Researcher: The target is a transcriptional regulator from Actinomycetota, possibly just one domain of it. The site is a loop and the helices beside it, and the binder is an antibody Fv.

Target: MVADDLIIGVDDGVVTRAGEPISLSRTEFRLLVELAVSEGRICSREHLLDRVWGYGYFGDSRIVDVHIRRLRTRVEADPANPRYVVTARGLGYRLAI

Starting design: VH: QVQLQQSDAELVKPGASVKISCKASGYTFTSYAMHWAKQKPEQGLEWIGYINPRYDITKYNEKFKGKATLTADKSSSTAYMQLNSLTSEDSAVYFCKRAGSDHWGQGTTLTVSS VL: DIQMTQSPASLSVSVGETVTITCRASENIDDMLAWYQQKQGKSPQLLVYAADALEDGVPSRFSGSGSGTQYSLKINSLQSEDFGSYYCQHGYSEPYTFGGGTRLEIK

In silico complex, binder last:
Amino acid sequence: MVADDLIIGVDDGVVTRAGEPISLSRTEFRLLVELAVSEGRICSREHLLDRVWGYGYFGDSRIVDVHIRRLRTRVEADPANPRYVVTARGLGYRLAI
Amino acid sequence: QVQLQQSDAELVKPGASVKISCKASGYTFTSYAMHWAKQKPEQGLEWIGYINPRYDITKYNEKFKGKATLTADKSSSTAYMQLNSLTSEDSAVYFCKRAGSDHWGQGTTLTVSS
Amino acid sequence: DIQMTQSPASLSVSVGETVTITCRASENIDDMLAWYQQKQGKSPQLLVYAADALEDGVPSRFSGSGSGTQYSLKINSLQSEDFGSYYCQHGYSEPYTFGGGTRLEIK
Repeated sequence: MVADDLIIGVDDGVVTRAGEPISLSRTEFRLLVELAVSEGRICSREHLLDRVWGYGYFGDSRIVDVHIRRLRTRVEADPANPRYVVTARGLGYRLAI
Repeated sequence: QVQLQQSDAELVKPGASVKISCKASGYTFTSYAMHWAKQKPEQGLEWIGYINPRYDITKYNEKFKGKATLTADKSSSTAYMQLNSLTSEDSAVYFCKRAGSDHWGQGTTLTVSS
Repeated sequence: DIQMTQSPASLSVSVGETVTITCRASENIDDMLAWYQQKQGKSPQLLVYAADALEDGVPSRFSGSGSGTQYSLKINSLQSEDFGSYYCQHGYSEPYTFGGGTRLEIK
């Protein structure tokens, strides 16, 4: 899976940006993969919660927003102005391809 | 607003069964699992399991399989937990909790006494 | 099952002091840790989720920290309304488990 110079090795778990490896937690990686397999489509918070944390997640669904922020700190040059993991205002998140 | 209203306290004899209810309002009942937890007075909380009320799919903590049975009635937006073969170890406060948010029922006290 | 070891079991402190409660998971829970406050006779109330994210309306004197297997809840400048019981809980995998609790008593 590829978003500009971000390469997501879904099968081997290796993520690189401009050829440099990026270390992700298991949850951050699963979140990035879910965004990538949606191929630029908007993923709602509810969709991401179900796919990454599982149906019936006991805790607070805002864990999605927390992990989006953490993912941005890993993959974005400037997390405050994301290039790859972008917000679709009022609808959710997507991977910009 | 999301509200979870549980049934009243129960006093029952050993060997009996009890069915505790949790009536949901303020959200789409079938969109979220309903969790159940047990709390004994001098002990912490234990997760019992959940029910997916849309498809009646249940998940249980292995410790509670055979003890607890979770059901749901979509028409009344009510989740139920039945506890079987009651012993004094089942005396506790039982809570329902909606998945994905910090909304708990008020608790139902079960006292099992001979 | 992931075991949550919480300490101390009880604590007696004065208003204005700083309190730290710790929780150790038996395996990595990937920051999927919540802290709950429970007043006697009430249901638990969420304070912190995702290890360090503060629930809306929770005073800033509360803070969560930690990663991997080691987590803490800190209460700065303790207030009289902070007494009660505190529980950690992991949401990493089923079965979800809670710490044994910390009873916080105000002198």

What does the interface look like?

Modeller: Every structure and effect on binding here is a model's prediction, plausible perhaps, but unmeasured. Numbering runs sequentially along each chain, without an antibody scheme. The heavy chain grips the target loop from Y55 to D60, and both chains surround target F58. The light chain also meets the helices, with acidic residues facing target R62 and R70.

Researcher: What does heavy-chain G100N, in CDR-H3, do?

Modeller: It is expected to enhance affinity and becomes the incumbent, the design to beat. Glycine already makes backbone hydrogen bonds with target Y57, G59 and S61. Asparagine keeps them, packs against target L49 and adds a bond to the Y57 backbone, which probably anchors the loop further.

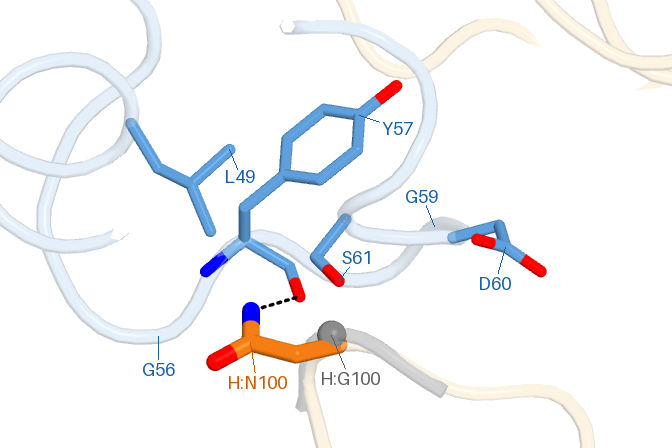
Heavy-chain G100N near target L49, Y57, G59 and S61, with the old side chain gray, the new one orange and the target blue. These views use one predicted model apiece and draw its polar contacts as dashes; only those that persist from model to model count as bonds in the text.

Researcher: And heavy-chain N100V?

Modeller: The modelled interaction gets weaker, so asparagine stays. Valine still touches target L49, but loses the backbone pairing with S61 and the extra bond to Y57. Its branched, nonpolar side chain may fit poorly against this stretch of backbone.

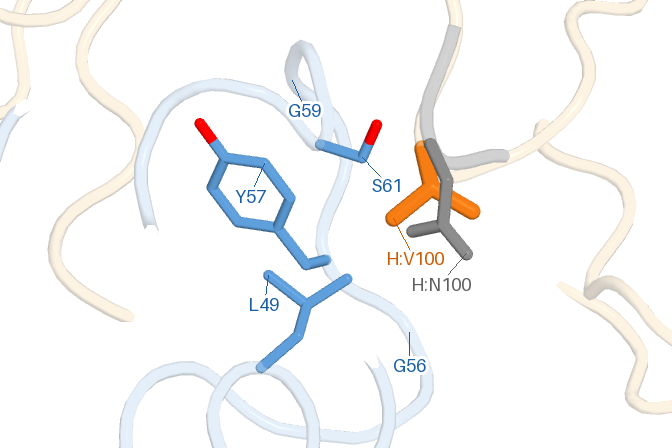
Heavy-chain N100V near target L49, Y57 and S61.

Researcher: What about light-chain N28E, in CDR-L1?

Modeller: It ranks about level and is not kept. Neither residue makes steady contact with the target, so the new charge apparently finds no partner.

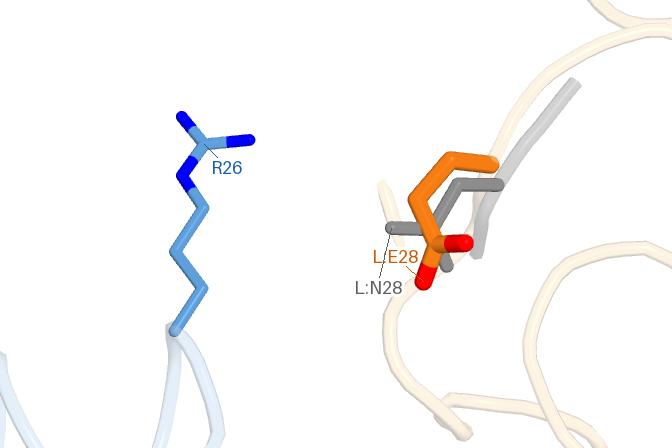
Light-chain N28E with target R26.

Researcher: How do light-chain A53L and Y92F fare together?

Modeller: The pair underperforms in silico and is dropped. Leucine, like alanine, only grazes target V66. In CDR-L3, phenylalanine rests against target R26 but lacks the hydroxyl for tyrosine's hydrogen bond. Light-chain Y49 also loses packing on target I63 and V66. Either change could be responsible.

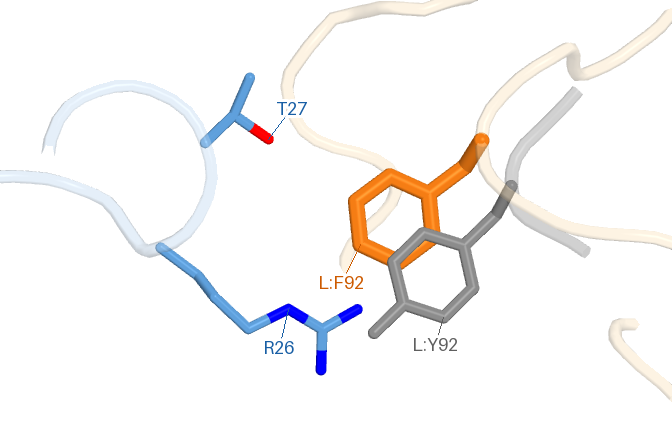
Light-chain Y92F near target R26 and T27.

Researcher: What happens with light-chain M32L, in CDR-L1?

Modeller: It is predicted to boost binding and joins the incumbent. Methionine touches target T27 and W53, while leucine keeps only W53, and light-chain D31 loses its salt bridge to target R70. The contacts don't explain the gain, though leucine's lower flexibility might help.

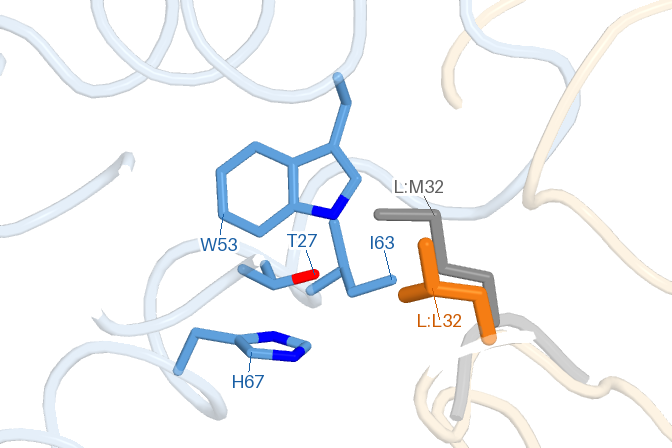
Light-chain M32L among target T27, W53, I63 and H67.

Researcher: And heavy-chain N52H, in CDR-H2?

Modeller: That is expected to reduce affinity, so it is set aside. Asparagine both packs against target Y55 and hydrogen-bonds to it, whereas histidine only packs. The small amide seems better placed to meet that tyrosine.

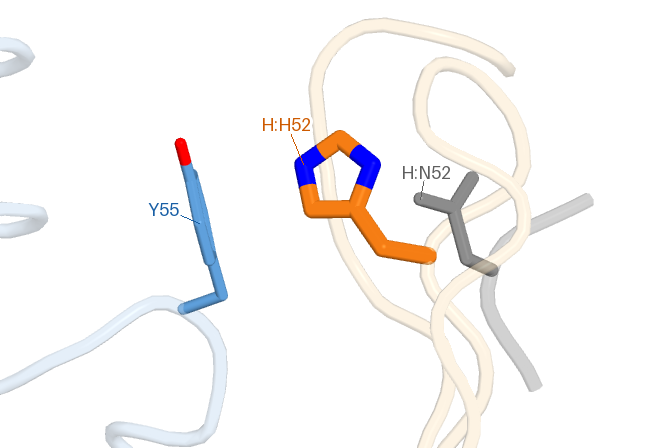
Heavy-chain N52H beside target Y55.

Researcher: This round pairs heavy-chain D56G with light-chain G91L. How does it go?

Modeller: It outperforms the incumbent in silico, and both changes carry forward. Heavy-chain position 56 has no steady target contact either way. In CDR-L3, glycine hardly reaches target Y57, while leucine lies against both Y57 and F58. Covering those rings is a plausible benefit, but neither change is tested alone.

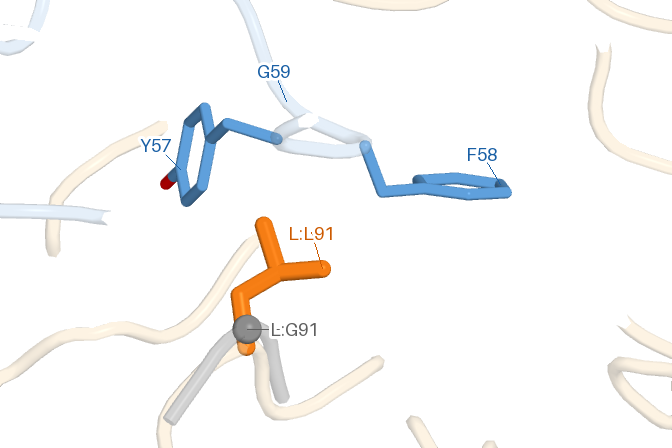
Light-chain G91L with target Y57, F58 and G59.

Researcher: What about heavy-chain S31D, Y55N and N100H with light-chain E55D?

Modeller: Predicted binding is about unchanged, and the incumbent stands. Histidine keeps the backbone pairing with target G59 and S61, and trades bonds to Y57 for bonds to the G54 and Y55 backbone. Heavy-chain D31 just brushes target Y55, and heavy-chain position 55 stays out of contact. Light-chain D55 preserves the salt bridge to target R62. These may simply be even exchanges.

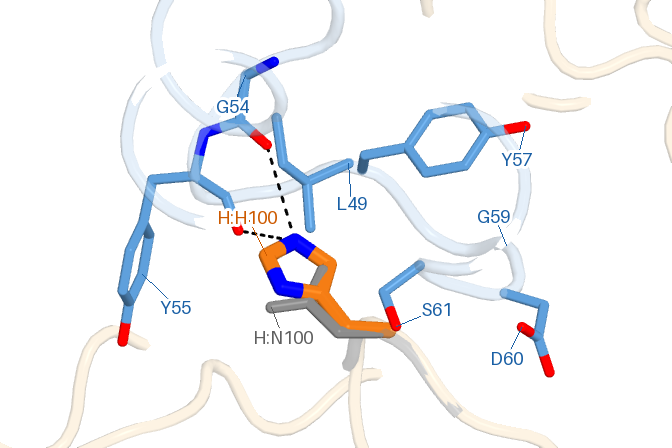
Heavy-chain N100H near target L49, G54, Y55 and Y57.

Researcher: And light-chain A53F with E55S, both in CDR-L2?

Modeller: They are predicted to diminish binding and are discarded. Phenylalanine reaches target V66 and R69, which alanine hardly does. Serine removes a negative charge near target D60, but also the salt bridge to R62. Losing that bridge may outweigh the new packing, or the ring may be too bulky.

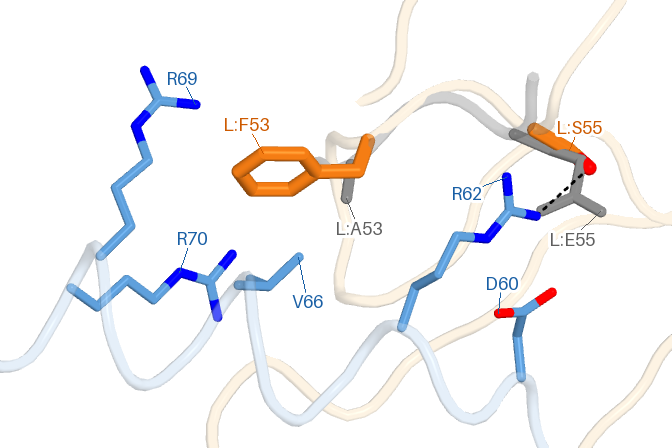
Light-chain A53F and E55S near target D60, R62, V66 and R69.

Researcher: What does light-chain A53V do alone?

Modeller: It ties with the incumbent and is not adopted this round. Valine makes fuller contact with target V66 than alanine, but light-chain D30 loses its hold on target R26, perhaps offsetting that.

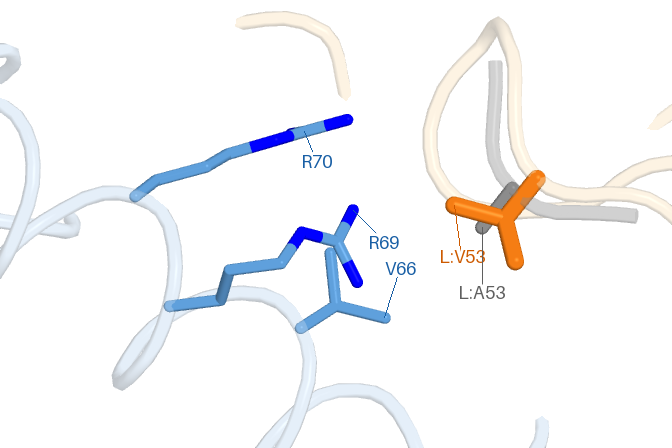
Light-chain A53V near target V66, R69 and R70.

Researcher: How about heavy-chain Y32I with light-chain L32S?

Modeller: This design ranks lower, so neither is kept. The CDR-H1 residue only skims target Y55, before and after. Light-chain leucine lightly touches target T27, W53, I63 and H67, and serine has no steady contact with any. A small polar residue probably leaves that largely nonpolar patch uncovered, though the heavy-chain change could contribute.

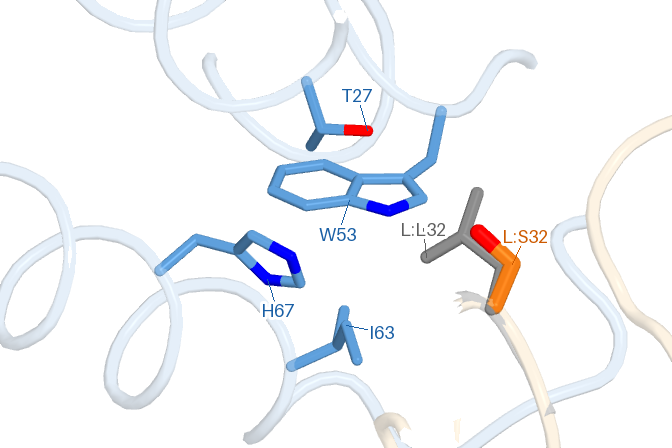
Light-chain L32S among target T27, W53, I63 and H67.

Researcher: And light-chain Q89P with L91I, in CDR-L3?

Modeller: The modelled interaction holds about steady, and the incumbent remains. Proline gives up glutamine's contact with target F58, while isoleucine covers Y57 and F58 as leucine does. The many other residues around F58 may cushion the loss.

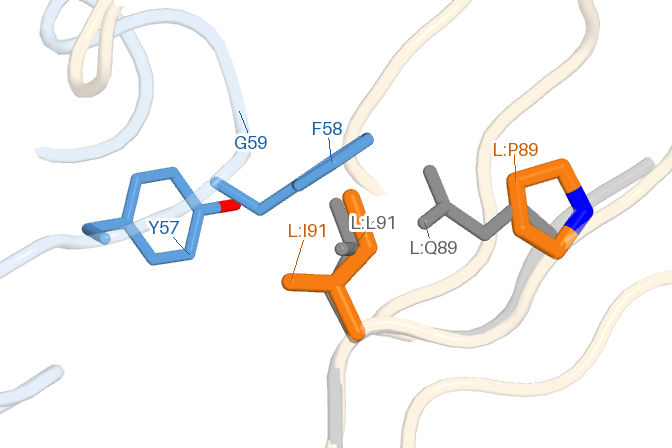
Light-chain L91I and Q89P near target Y57 and F58.

Researcher: What comes of heavy-chain N100F and D102N with light-chain A53V and E55D?

Modeller: The set ranks about the same and is not taken up. The pose shifts, however. Phenylalanine lies against target G56 and Y57 and bonds through its backbone to D60, replacing asparagine's network. Heavy-chain A33 lets go of target Y55, and position 102 still has no steady contact. Light-chain V53 meets target V66, and light-chain D55 keeps the R62 bridge. A similar rank can hide a different grip.

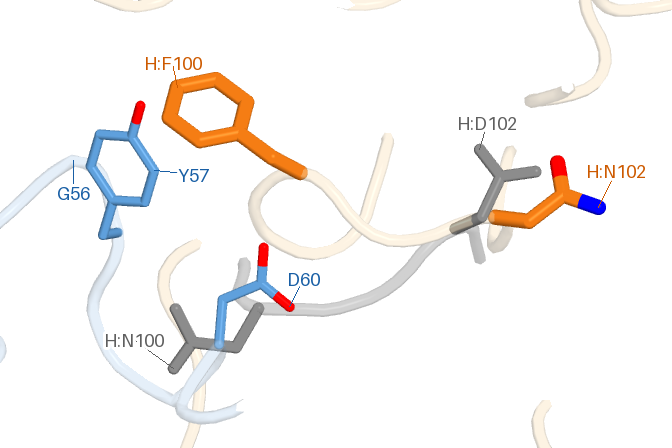
Heavy-chain N100F and D102N near target G56, Y57 and D60, with the old binder laid onto the new pose.

Researcher: And heavy-chain D102N with light-chain A53V, E55D and E94L?

Modeller: The modelled interaction gets stronger, and all four enter the incumbent. In CDR-H3, aspartate has no steady contact, but neutral asparagine packs against target D60 and hydrogen-bonds to it, plausibly because like charges no longer repel. Light-chain V53 rests on target V66, and light-chain D55 bridges to R62 while still close to D60. Light-chain position 94 stays off the target. No single change can take the credit.

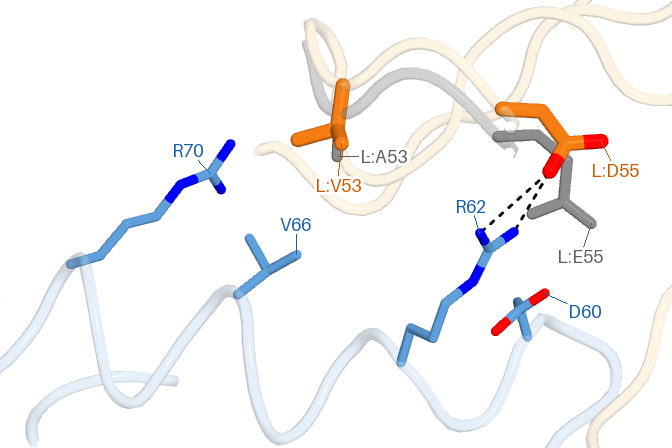
Light-chain E55D and A53V near target D60, R62 and V66.

Researcher: What does heavy-chain N102L do?

Modeller: Expected affinity hardly moves, so asparagine stays. Leucine loses the hydrogen bond to target D60 but keeps the packing. That suggests an uncharged neighbour matters more here than the bond itself.

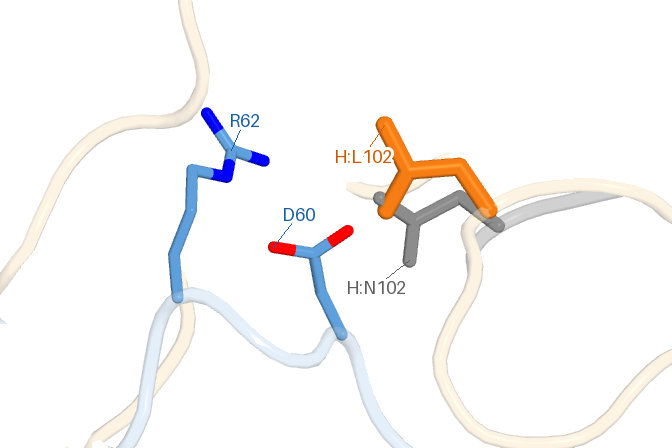
Heavy-chain N102L near target D60 and R62.

Researcher: And heavy-chain N52L with S101F?

Modeller: They underperform in silico and are left out. Leucine touches target Y55 without a hydrogen bond, as histidine does, and heavy-chain A33 and Y50 lose their packing on it. In CDR-H3, phenylalanine loses serine's backbone pairing with target G59. Both losses could loosen the hold on the loop.

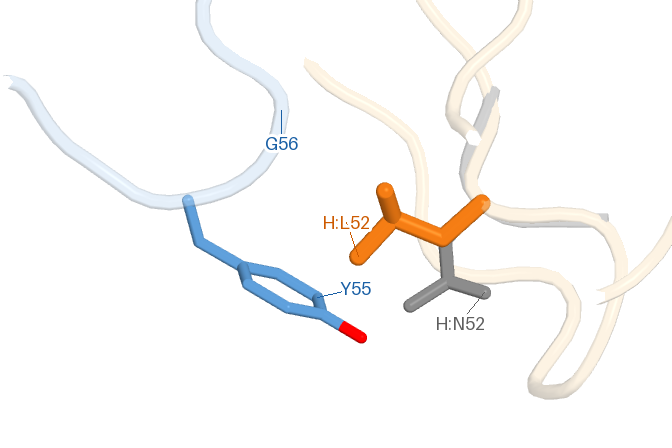
Heavy-chain N52L near target Y55 and G56.

Researcher: Which design comes out best overall?

Modeller: The one with heavy-chain D56G, G100N and D102N, and light-chain M32L, A53V, E55D, G91L and E94L. It ranks far higher than the start, and its predicted interface is confident.

Final design: VH: QVQLQQSDAELVKPGASVKISCKASGYTFTSYAMHWAKQKPEQGLEWIGYINPRYGITKYNEKFKGKATLTADKSSSTAYMQLNSLTSEDSAVYFCKRANSNHWGQGTTLTVSS VL: DIQMTQSPASLSVSVGETVTITCRASENIDDLLAWYQQKQGKSPQLLVYAADVLDDGVPSRFSGSGSGTQYSLKINSLQSEDFGSYYCQHLYSLPYTFGGGTRLEIK

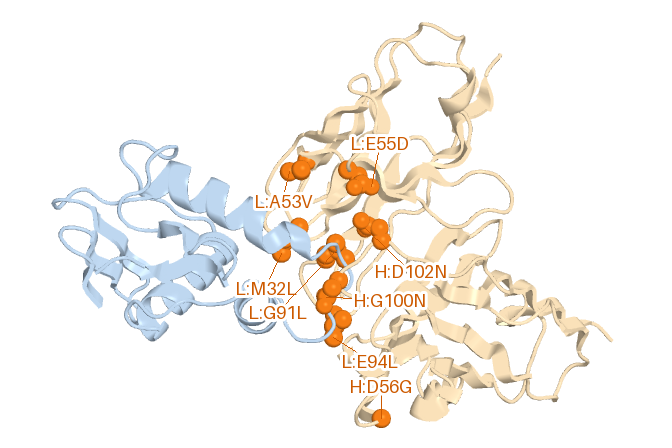
The final complex, with the target pale blue, the binder pale orange and side chains that differ from the start as orange spheres.

Researcher: So what does this target want from a binder?

Modeller: The predictions favor a close hold on its loop. That means a small amide at heavy-chain 52 for target Y55, and backbone pairing from heavy-chain 100 and 101, with asparagine at 100 ranking above glycine or valine. Target F58 sits among heavy-chain H35, W47, K97 and W104 and light-chain Y96, and leucine or isoleucine at light-chain 91 covers both it and Y57.

Judging partly from combined changes, they also favor a neutral heavy-chain 102 beside target D60, leucine at light-chain 32 against target W53, and tyrosine at light-chain 92 for target R26. Acidic residues at light-chain 55 and 56 pair with target R62, and one at light-chain 52 with target R70.

Avoid trading hydrogen bonds to target Y55 or the loop backbone for packing alone. Be wary, too, of serine at light-chain 32 or 55 and of residues larger than valine at light-chain 53, which appear only in lower-ranked combinations.